# Mutating a minibinder against DsbD

A leucine on one strand of the target lay at the centre of this site, where a helix and a strand of a 66-residue minibinder converged. The target was the protein-disulfide reductase DsbD, possibly a single domain of it, from an uncultured Gammaproteobacteria bacterium. All structures and binding outcomes here were computed predictions, not measurements.

Target: MLAKAQSNNQVVMLDFYADWCISCKELERFVFSNVTVVSEMKNVIALQADVTANDATDKALMARFNIIGPPGILFFKDGVENRSQRIVGEINAQDFLKHLNNSK

Starting binder: QFYFKVLLDYVKEKAKGKGIEFDPEELPTKAYRKGNILIWEYKKMRVELYVDKNGWIRKIDVIKKN

Computed backbone of the complex, before any changes:
């Protein structure tokens, strides 16, 4: 999957997640499992950062990407983040799809 | 290269937690797949990327080599 990504049009989505994060669980249940979202995500590299432990490694990872904590969904195109596209709150599947199409 | 930057930065932080200094520009010596796990072999570590049915990377393990 990753080795076959196209360099000139590749989107990466980084999802900061924790078990104690209610909004994160709602995103999983109502947005990321939505069949249209799954279909539209097939050309996106989706990476989940599980920071449930909130240990030094998790904190370093969050600091590396300039985020305080979950929920946080970050979008990168060709390795460069578009910070205006961050999702830090609740979103429904339809609005996520609109947001995703703008990241492409 | 550009699309791997985020992933390799993640791997770097995981390796650091295991006491391994990882150069993100280092190429794996071997890369292959076992079921839902993508495996990248390096000189000092193995990186296992767990991929779900939708292609999401849900977990990254770094295993130190002797």
């Amino acid at each position: 999957m990753l080795a076959k990504a196209q360099s000139n049009n590749q989107v990466v989505m980084l999802d900061f997640y924790a078990d104690w994060c209610i909004s994160c669980k709602e995103l999983e249940r109502f947005v990321f499992s939505n069949v249209t979202v799954v279909s539209e995500m097939k050309n996106v590299i989706a990476l989940q950062a599980d920071v449930t432990a909130n240990d030094a490694t998790d904190k370093a990872l969050m600091a590396r990407f300039n985020i305080i904590g979950p929920p946080g969904i970050l979008f990168f195109k060709d390795g460069v983040e578009n910070r205006s596209q961050r999702i830090v709150g609740e979103i429904n599947a339809q609005d996520f799809l609109k947001h995703l199409n703008n990241s492409k | 290269q550009f699309y791997f930057k985020v992933l390799l930065d993640y791997v770097k932080e995981k390796a650091k937690g295991k006491g391994i200094e990882f150069d993100p520009e280092e190429l794996p010596t071997k890369a292959y797949r076992k079921g839902n796990i993508l495996i990248w072999e390096y000189k000092k570590m193995r990186v296992e990327l767990y991929v779900d049915k939708n292609g999401w990377i849900r977990k990254i393990d770094v295993i130190k080599k002797n």

Each mutant was compared with the reference, the best design up to that point. Mutated residues belong to the binder, and the partners they touched belong to the target.

## Asparagine 54 to tyrosine

Asn54, in a binder loop, rested against the target's Val38. With tyrosine there, the binder was predicted to grip more loosely, and the mutant was dropped. The ring found no new partner, while the binder's Tyr10 lost the target's Leu47, perhaps reflecting a shifted fit.

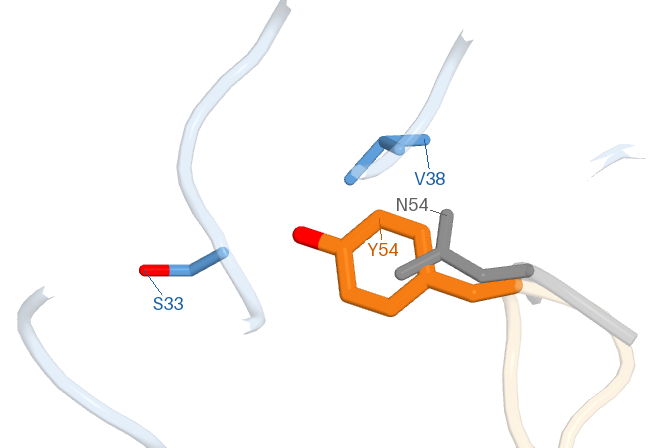
Asparagine 54 to tyrosine near the target's Ser33 and Val38, with the old side chain gray, the new one orange and target residues blue. The close-ups each come from a single predicted structure, whose polar contacts are dashed; the text counts only contacts that most of the models share.

## Tyrosine 3 to alanine

Tyr3, on the binder's first helix, lay against Ala5 and Gln10. Predicted binding after the mutation was stronger, and this mutant became the reference. Alanine kept both contacts, suggesting that the ring was unnecessary beside these target loop residues.

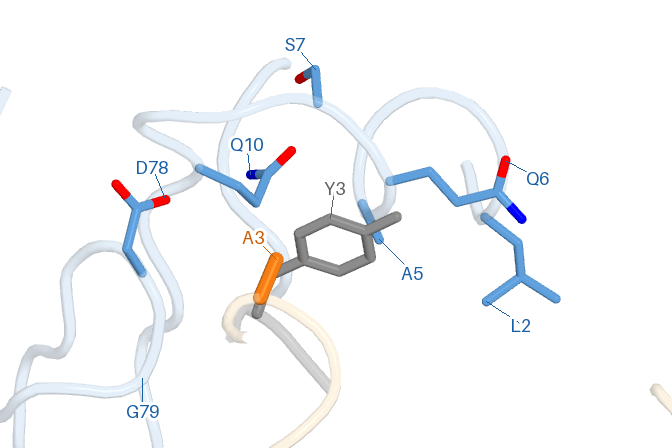
Tyrosine 3 to alanine near the target's Ala5 and Gln10.

## Valine 6 to methionine and aspartate 9 to methionine

On the same helix, Val6 nestled against Val12, Phe65 and Phe76, and Asp9 formed a salt bridge with Arg64. Modelled binding with the pair worsened sharply, and both were discarded. Met6 traded Val12 for Leu14, and Met9 only grazed Arg64. Either the lost charge pair or crowding at position 6 could have been responsible.

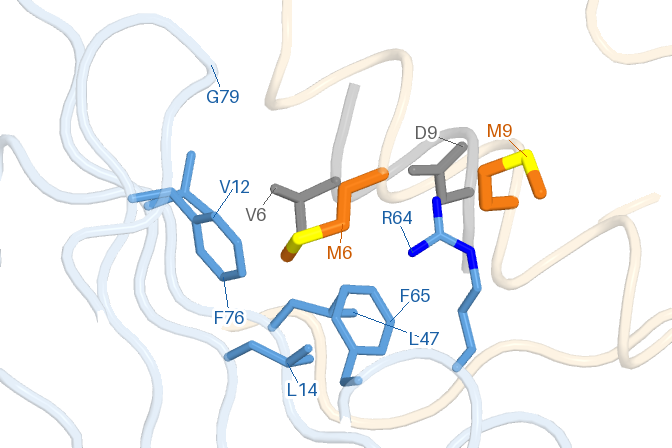
Valine 6 and aspartate 9 to methionine, with the target's Val12, Leu14, Arg64, Phe65 and Phe76.

## Leucine 49 to phenylalanine

Leu49, on the binder's third strand, had no lasting target contact. The mutation was likely a wash for predicted binding and was not kept. Phenylalanine reached Leu2, but touching the target's N-terminal end apparently added little.

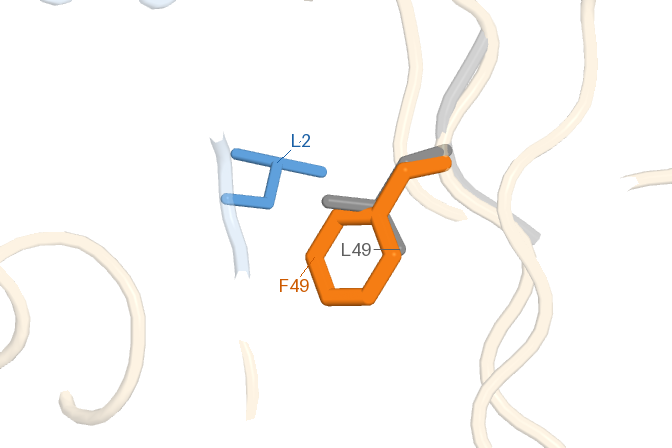
Leucine 49 to phenylalanine beside the target's Leu2.

## Glutamate 13 to tryptophan

Glu13, on the first helix, lay along Ala60, Leu61 and Arg64, pairing with the arginine's charge. Tryptophan was computed to hinder binding severely, so glutamate stayed. The ring retained Ala60 and Leu61 but lost the salt bridge, and the binder's Tyr10 lost its hydrogen bond to the target's Gln48 backbone. The bulk may have displaced the helix.

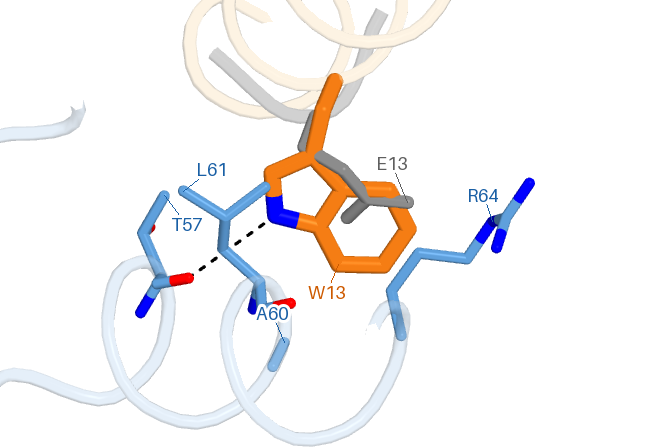
Glutamate 13 to tryptophan against the target's Ala60, Leu61 and Arg64.

## Phenylalanine 2 to asparagine

Phe2, at the start of the helix, made a backbone hydrogen bond with Gly79. After the mutation, predicted affinity was higher, and the mutant became the reference. Asn2 preserved that bond and touched Asp78. A small polar side chain plausibly suited this acidic loop better than a hydrophobic ring.

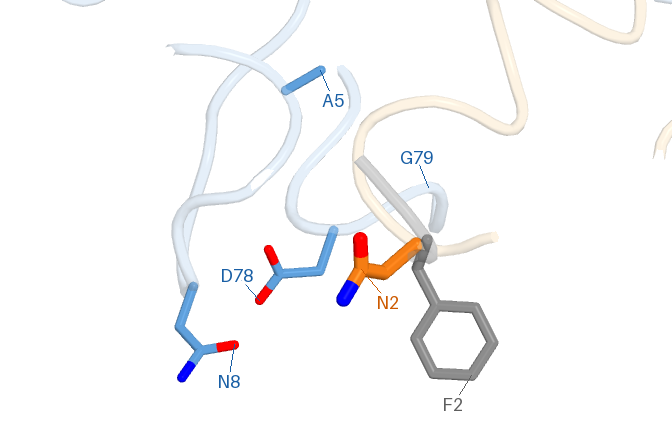
Phenylalanine 2 to asparagine beside the target's Asp78 and Gly79.

## Asparagine 2 to tryptophan and arginine 58 to threonine

Asn2 engaged Asp78 and Gly79, while Arg58, on the binder's fourth strand, formed a salt bridge with Glu28. The double mutant was expected to grip far more loosely and was set aside. Trp2 touched Asp78 but lost the backbone bond, and Thr58 merely brushed Gln48. Either lost polar link could have mattered.

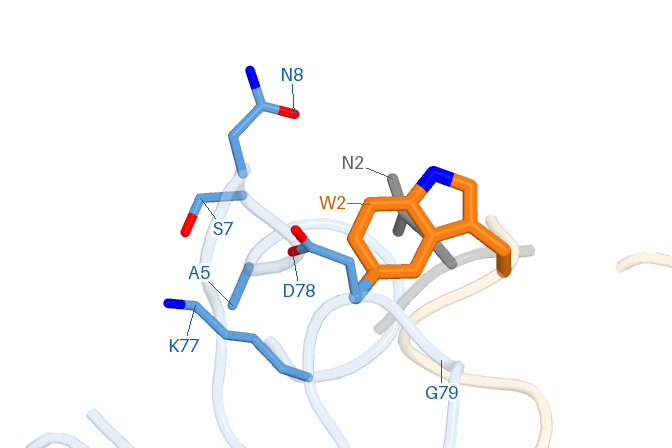
Asparagine 2 to tryptophan near the target's Asp78 and Gly79.

## Tryptophan 56 to phenylalanine and arginine 58 to lysine

Trp56, on the fourth strand, sat against Met13, Phe32, Met41 and Ala46, and Arg58 paired with Glu28. Predicted binding after both mutations was weaker, and the reference stood. Phe56 kept the same partners, and Lys58 kept the salt bridge while adding Gln48, so the contacts did not explain the decline.

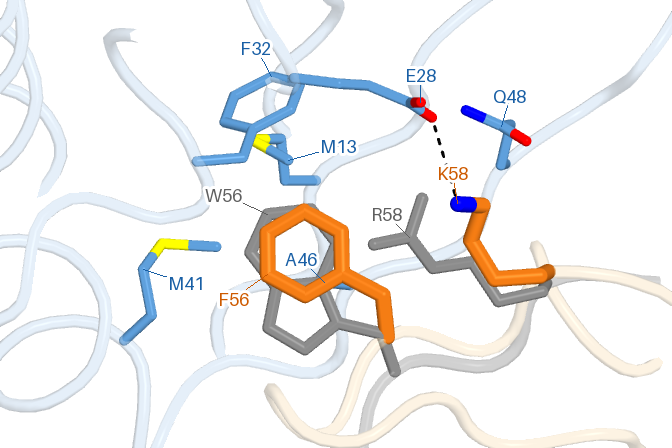
Tryptophan 56 to phenylalanine and arginine 58 to lysine, with the target's Met13, Glu28, Phe32, Met41, Ala46 and Gln48.

## Glutamate 13 to aspartate

Glu13 spanned Ala60, Leu61 and Arg64. Modelled binding with aspartate, one carbon shorter, worsened greatly, and the mutation was rejected. Asp13 formed a salt bridge with Arg64 but missed Ala60, and the binder's Tyr10 again lost its hydrogen bond. Charge alone seemed insufficient without glutamate's reach, and aspartate also favors helices less.

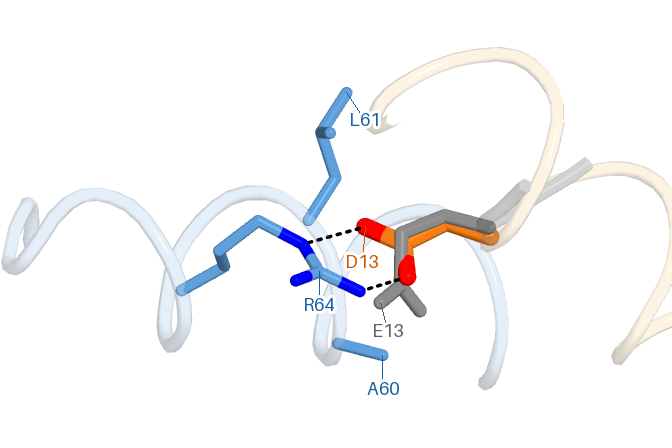
Glutamate 13 to aspartate facing the target's Ala60, Leu61 and Arg64.

## Tryptophan 56 to phenylalanine

Trp56 covered the hydrophobic patch of Met13, Phe32, Met41 and Ala46. Phenylalanine alone was likely a major setback for predicted binding and was not adopted. Its partners were unchanged, but the smaller ring presumably filled the patch less completely. The milder loss alongside Lys58 hinted that lysine had partly compensated.

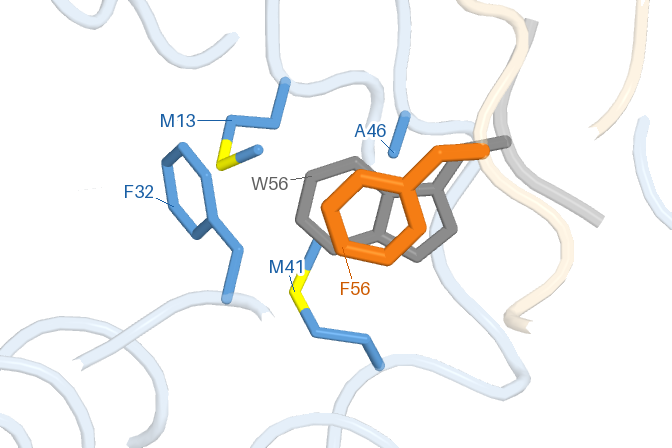
Tryptophan 56 to phenylalanine among the target's Met13, Phe32, Met41 and Ala46.

## Leucine 7 to asparagine

Leu7, on the first helix, leaned on the central Leu47. Asparagine was predicted to hinder binding badly, so leucine stayed. The mutant could not be placed reliably on the target, leaving its contacts unknown. Burying a polar amide against this hydrophobic centre was probably costly.

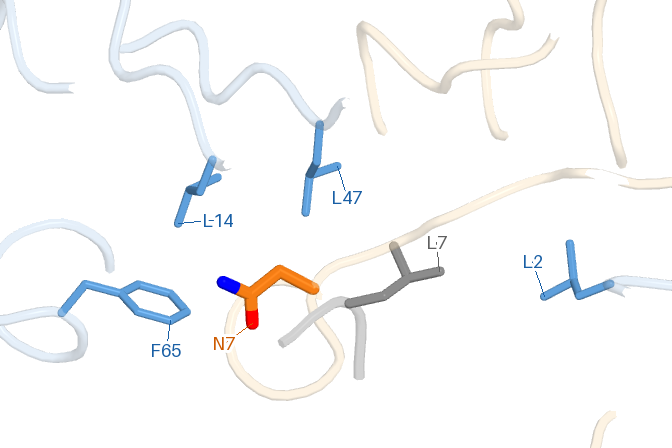
Leucine 7 to asparagine, overlaid on the earlier design's pose, with the target's Leu14, Leu47 and Phe65.

## Phenylalanine 4 to tryptophan and glutamate 13 to arginine

On the helix, Phe4 touched Leu2 and Ala5, and Glu13 touched Ala60, Leu61 and Arg64. After both mutations, computed affinity was much lower, and neither was kept. Trp4 retained its partners, whereas Arg13 lost Ala60 and brought positive charge close to Arg64. Repulsion was a plausible cause, although tryptophan's share was not isolated.

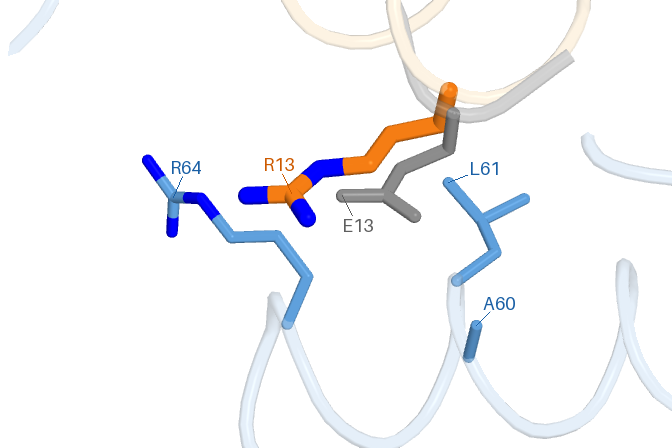
Glutamate 13 to arginine near the target's Ala60, Leu61 and Arg64.

## Alanine 3 to arginine and alanine 31 to glycine

Ala3 contacted Ala5 and Gln10, while Ala31, on the binder's first strand, had no persistent target partner. The mutant was predicted to grip about as tightly as the reference, which remained. Arg3 kept only Gln10, and Gly31 still had no partner. Position 3 seemingly tolerated a long, flexible side chain, so size alone may not have been tyrosine's drawback.

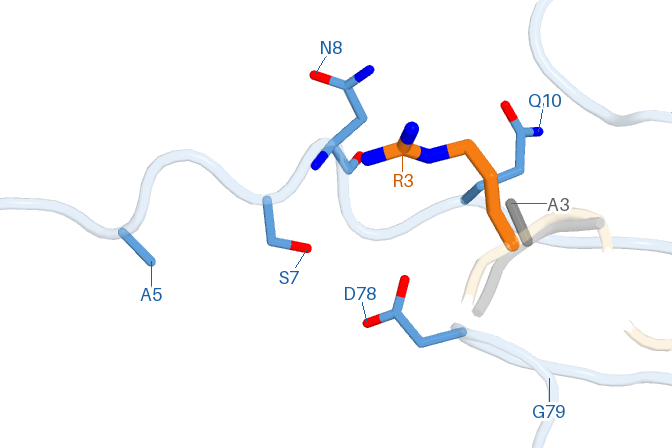
Alanine 3 to arginine near the target's Ala5 and Gln10.

## Tyrosine 10 to isoleucine and tryptophan 40 to arginine

Tyr10, on the helix, contacted Leu47, Ala49 and Leu61 and hydrogen-bonded to the Gln48 backbone. Trp40, on the second strand, touched Leu2. Predicted binding after the pair was stronger, and the mutant became the reference.

Ile10 gave up the hydrogen bond and settled against Leu14, Leu61 and Phe65, while the binder's Val6 gained the target's Leu47. Arg40 scarcely reached Leu2. Snugger hydrophobic packing may have outweighed the lost bond, but neither mutation was tested alone.

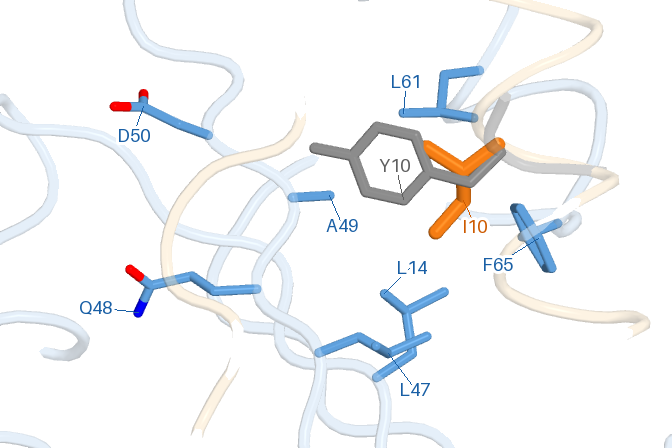
Tyrosine 10 to isoleucine among the target's Leu14, Leu47, Gln48, Leu61 and Phe65.

## Lysine 5 to glutamate

Lys5, on the helix, lay against Gly79. Modelled binding with glutamate worsened, and lysine was retained. Glu5 made no lasting contact with the target, possibly because its negative charge was unwelcome near the loop carrying Asp78.

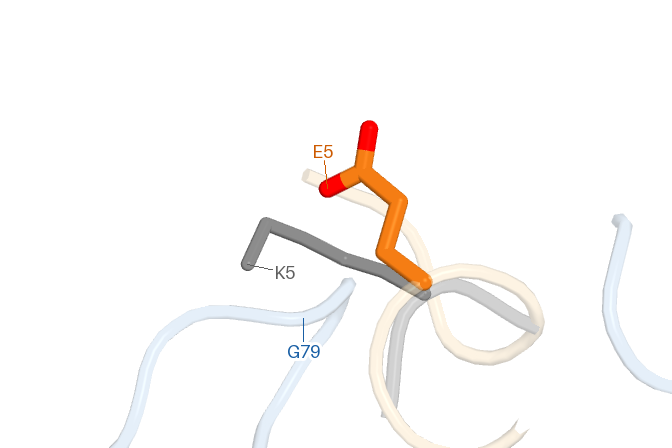
Lysine 5 to glutamate beside the target's Gly79.

## Phenylalanine 4 to tyrosine and arginine 33 to lysine

Phe4 rested on Ala5, and Arg33, on the first strand, had no stable target contact. The pair likely made no real difference to predicted binding and was not carried forward. Tyr4 touched Leu2 and Lys4 and hydrogen-bonded to their backbones, while Lys33 remained without a partner. Such exposed bonds may simply have replaced bonds to water.

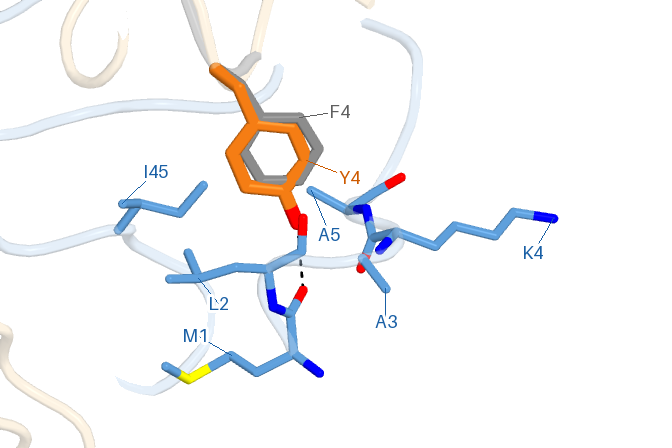
Phenylalanine 4 to tyrosine beside the target's Leu2, Lys4 and Ala5.

## The final design

The best design carried phenylalanine 2 to asparagine, tyrosine 3 to alanine, tyrosine 10 to isoleucine and tryptophan 40 to arginine. It was predicted to bind far better than the starting binder, with a confidently modelled interface.

Final binder: QNAFKVLLDIVKEKAKGKGIEFDPEELPTKAYRKGNILIREYKKMRVELYVDKNGWIRKIDVIKKN

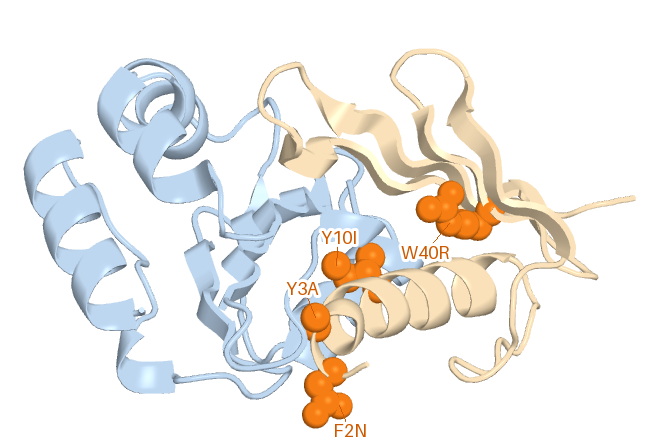
The final complex, with the target pale blue, the binder pale orange and side chains that differ from the start as orange spheres.

## What the target wanted

The predictions favored aliphatic side chains at binder positions 6, 7 and 10, covering the target's Val12, Leu14, Leu47, Leu61, Phe65 and Phe76. Evidence for Leu7 was direct, whereas Val6 and Ile10 were judged only in double mutants. On the binder's fourth strand, Ile57 paired with the backbone of the target's Ala46 and Gln48, and position 56 favored tryptophan's full ring against Met13, Phe32, Met41 and Ala46.

Around this core, the predictions favored complementary charges. The binder's Glu13 outperformed every replacement opposite the target's Arg64. Less certain support went to the binder's Asp9 at the same arginine and to a positive residue at position 58 facing the target's Glu28. Near the target's loops, the binder did best with asparagine at position 2, alanine or arginine at 3, and lysine at 5.

The predictions argued against aromatic rings at binder positions 2, 3 and 54, a polar residue at 7, an acidic one at 5, and a smaller ring at 56. Extra contacts with the target's N-terminal end brought no predicted gain.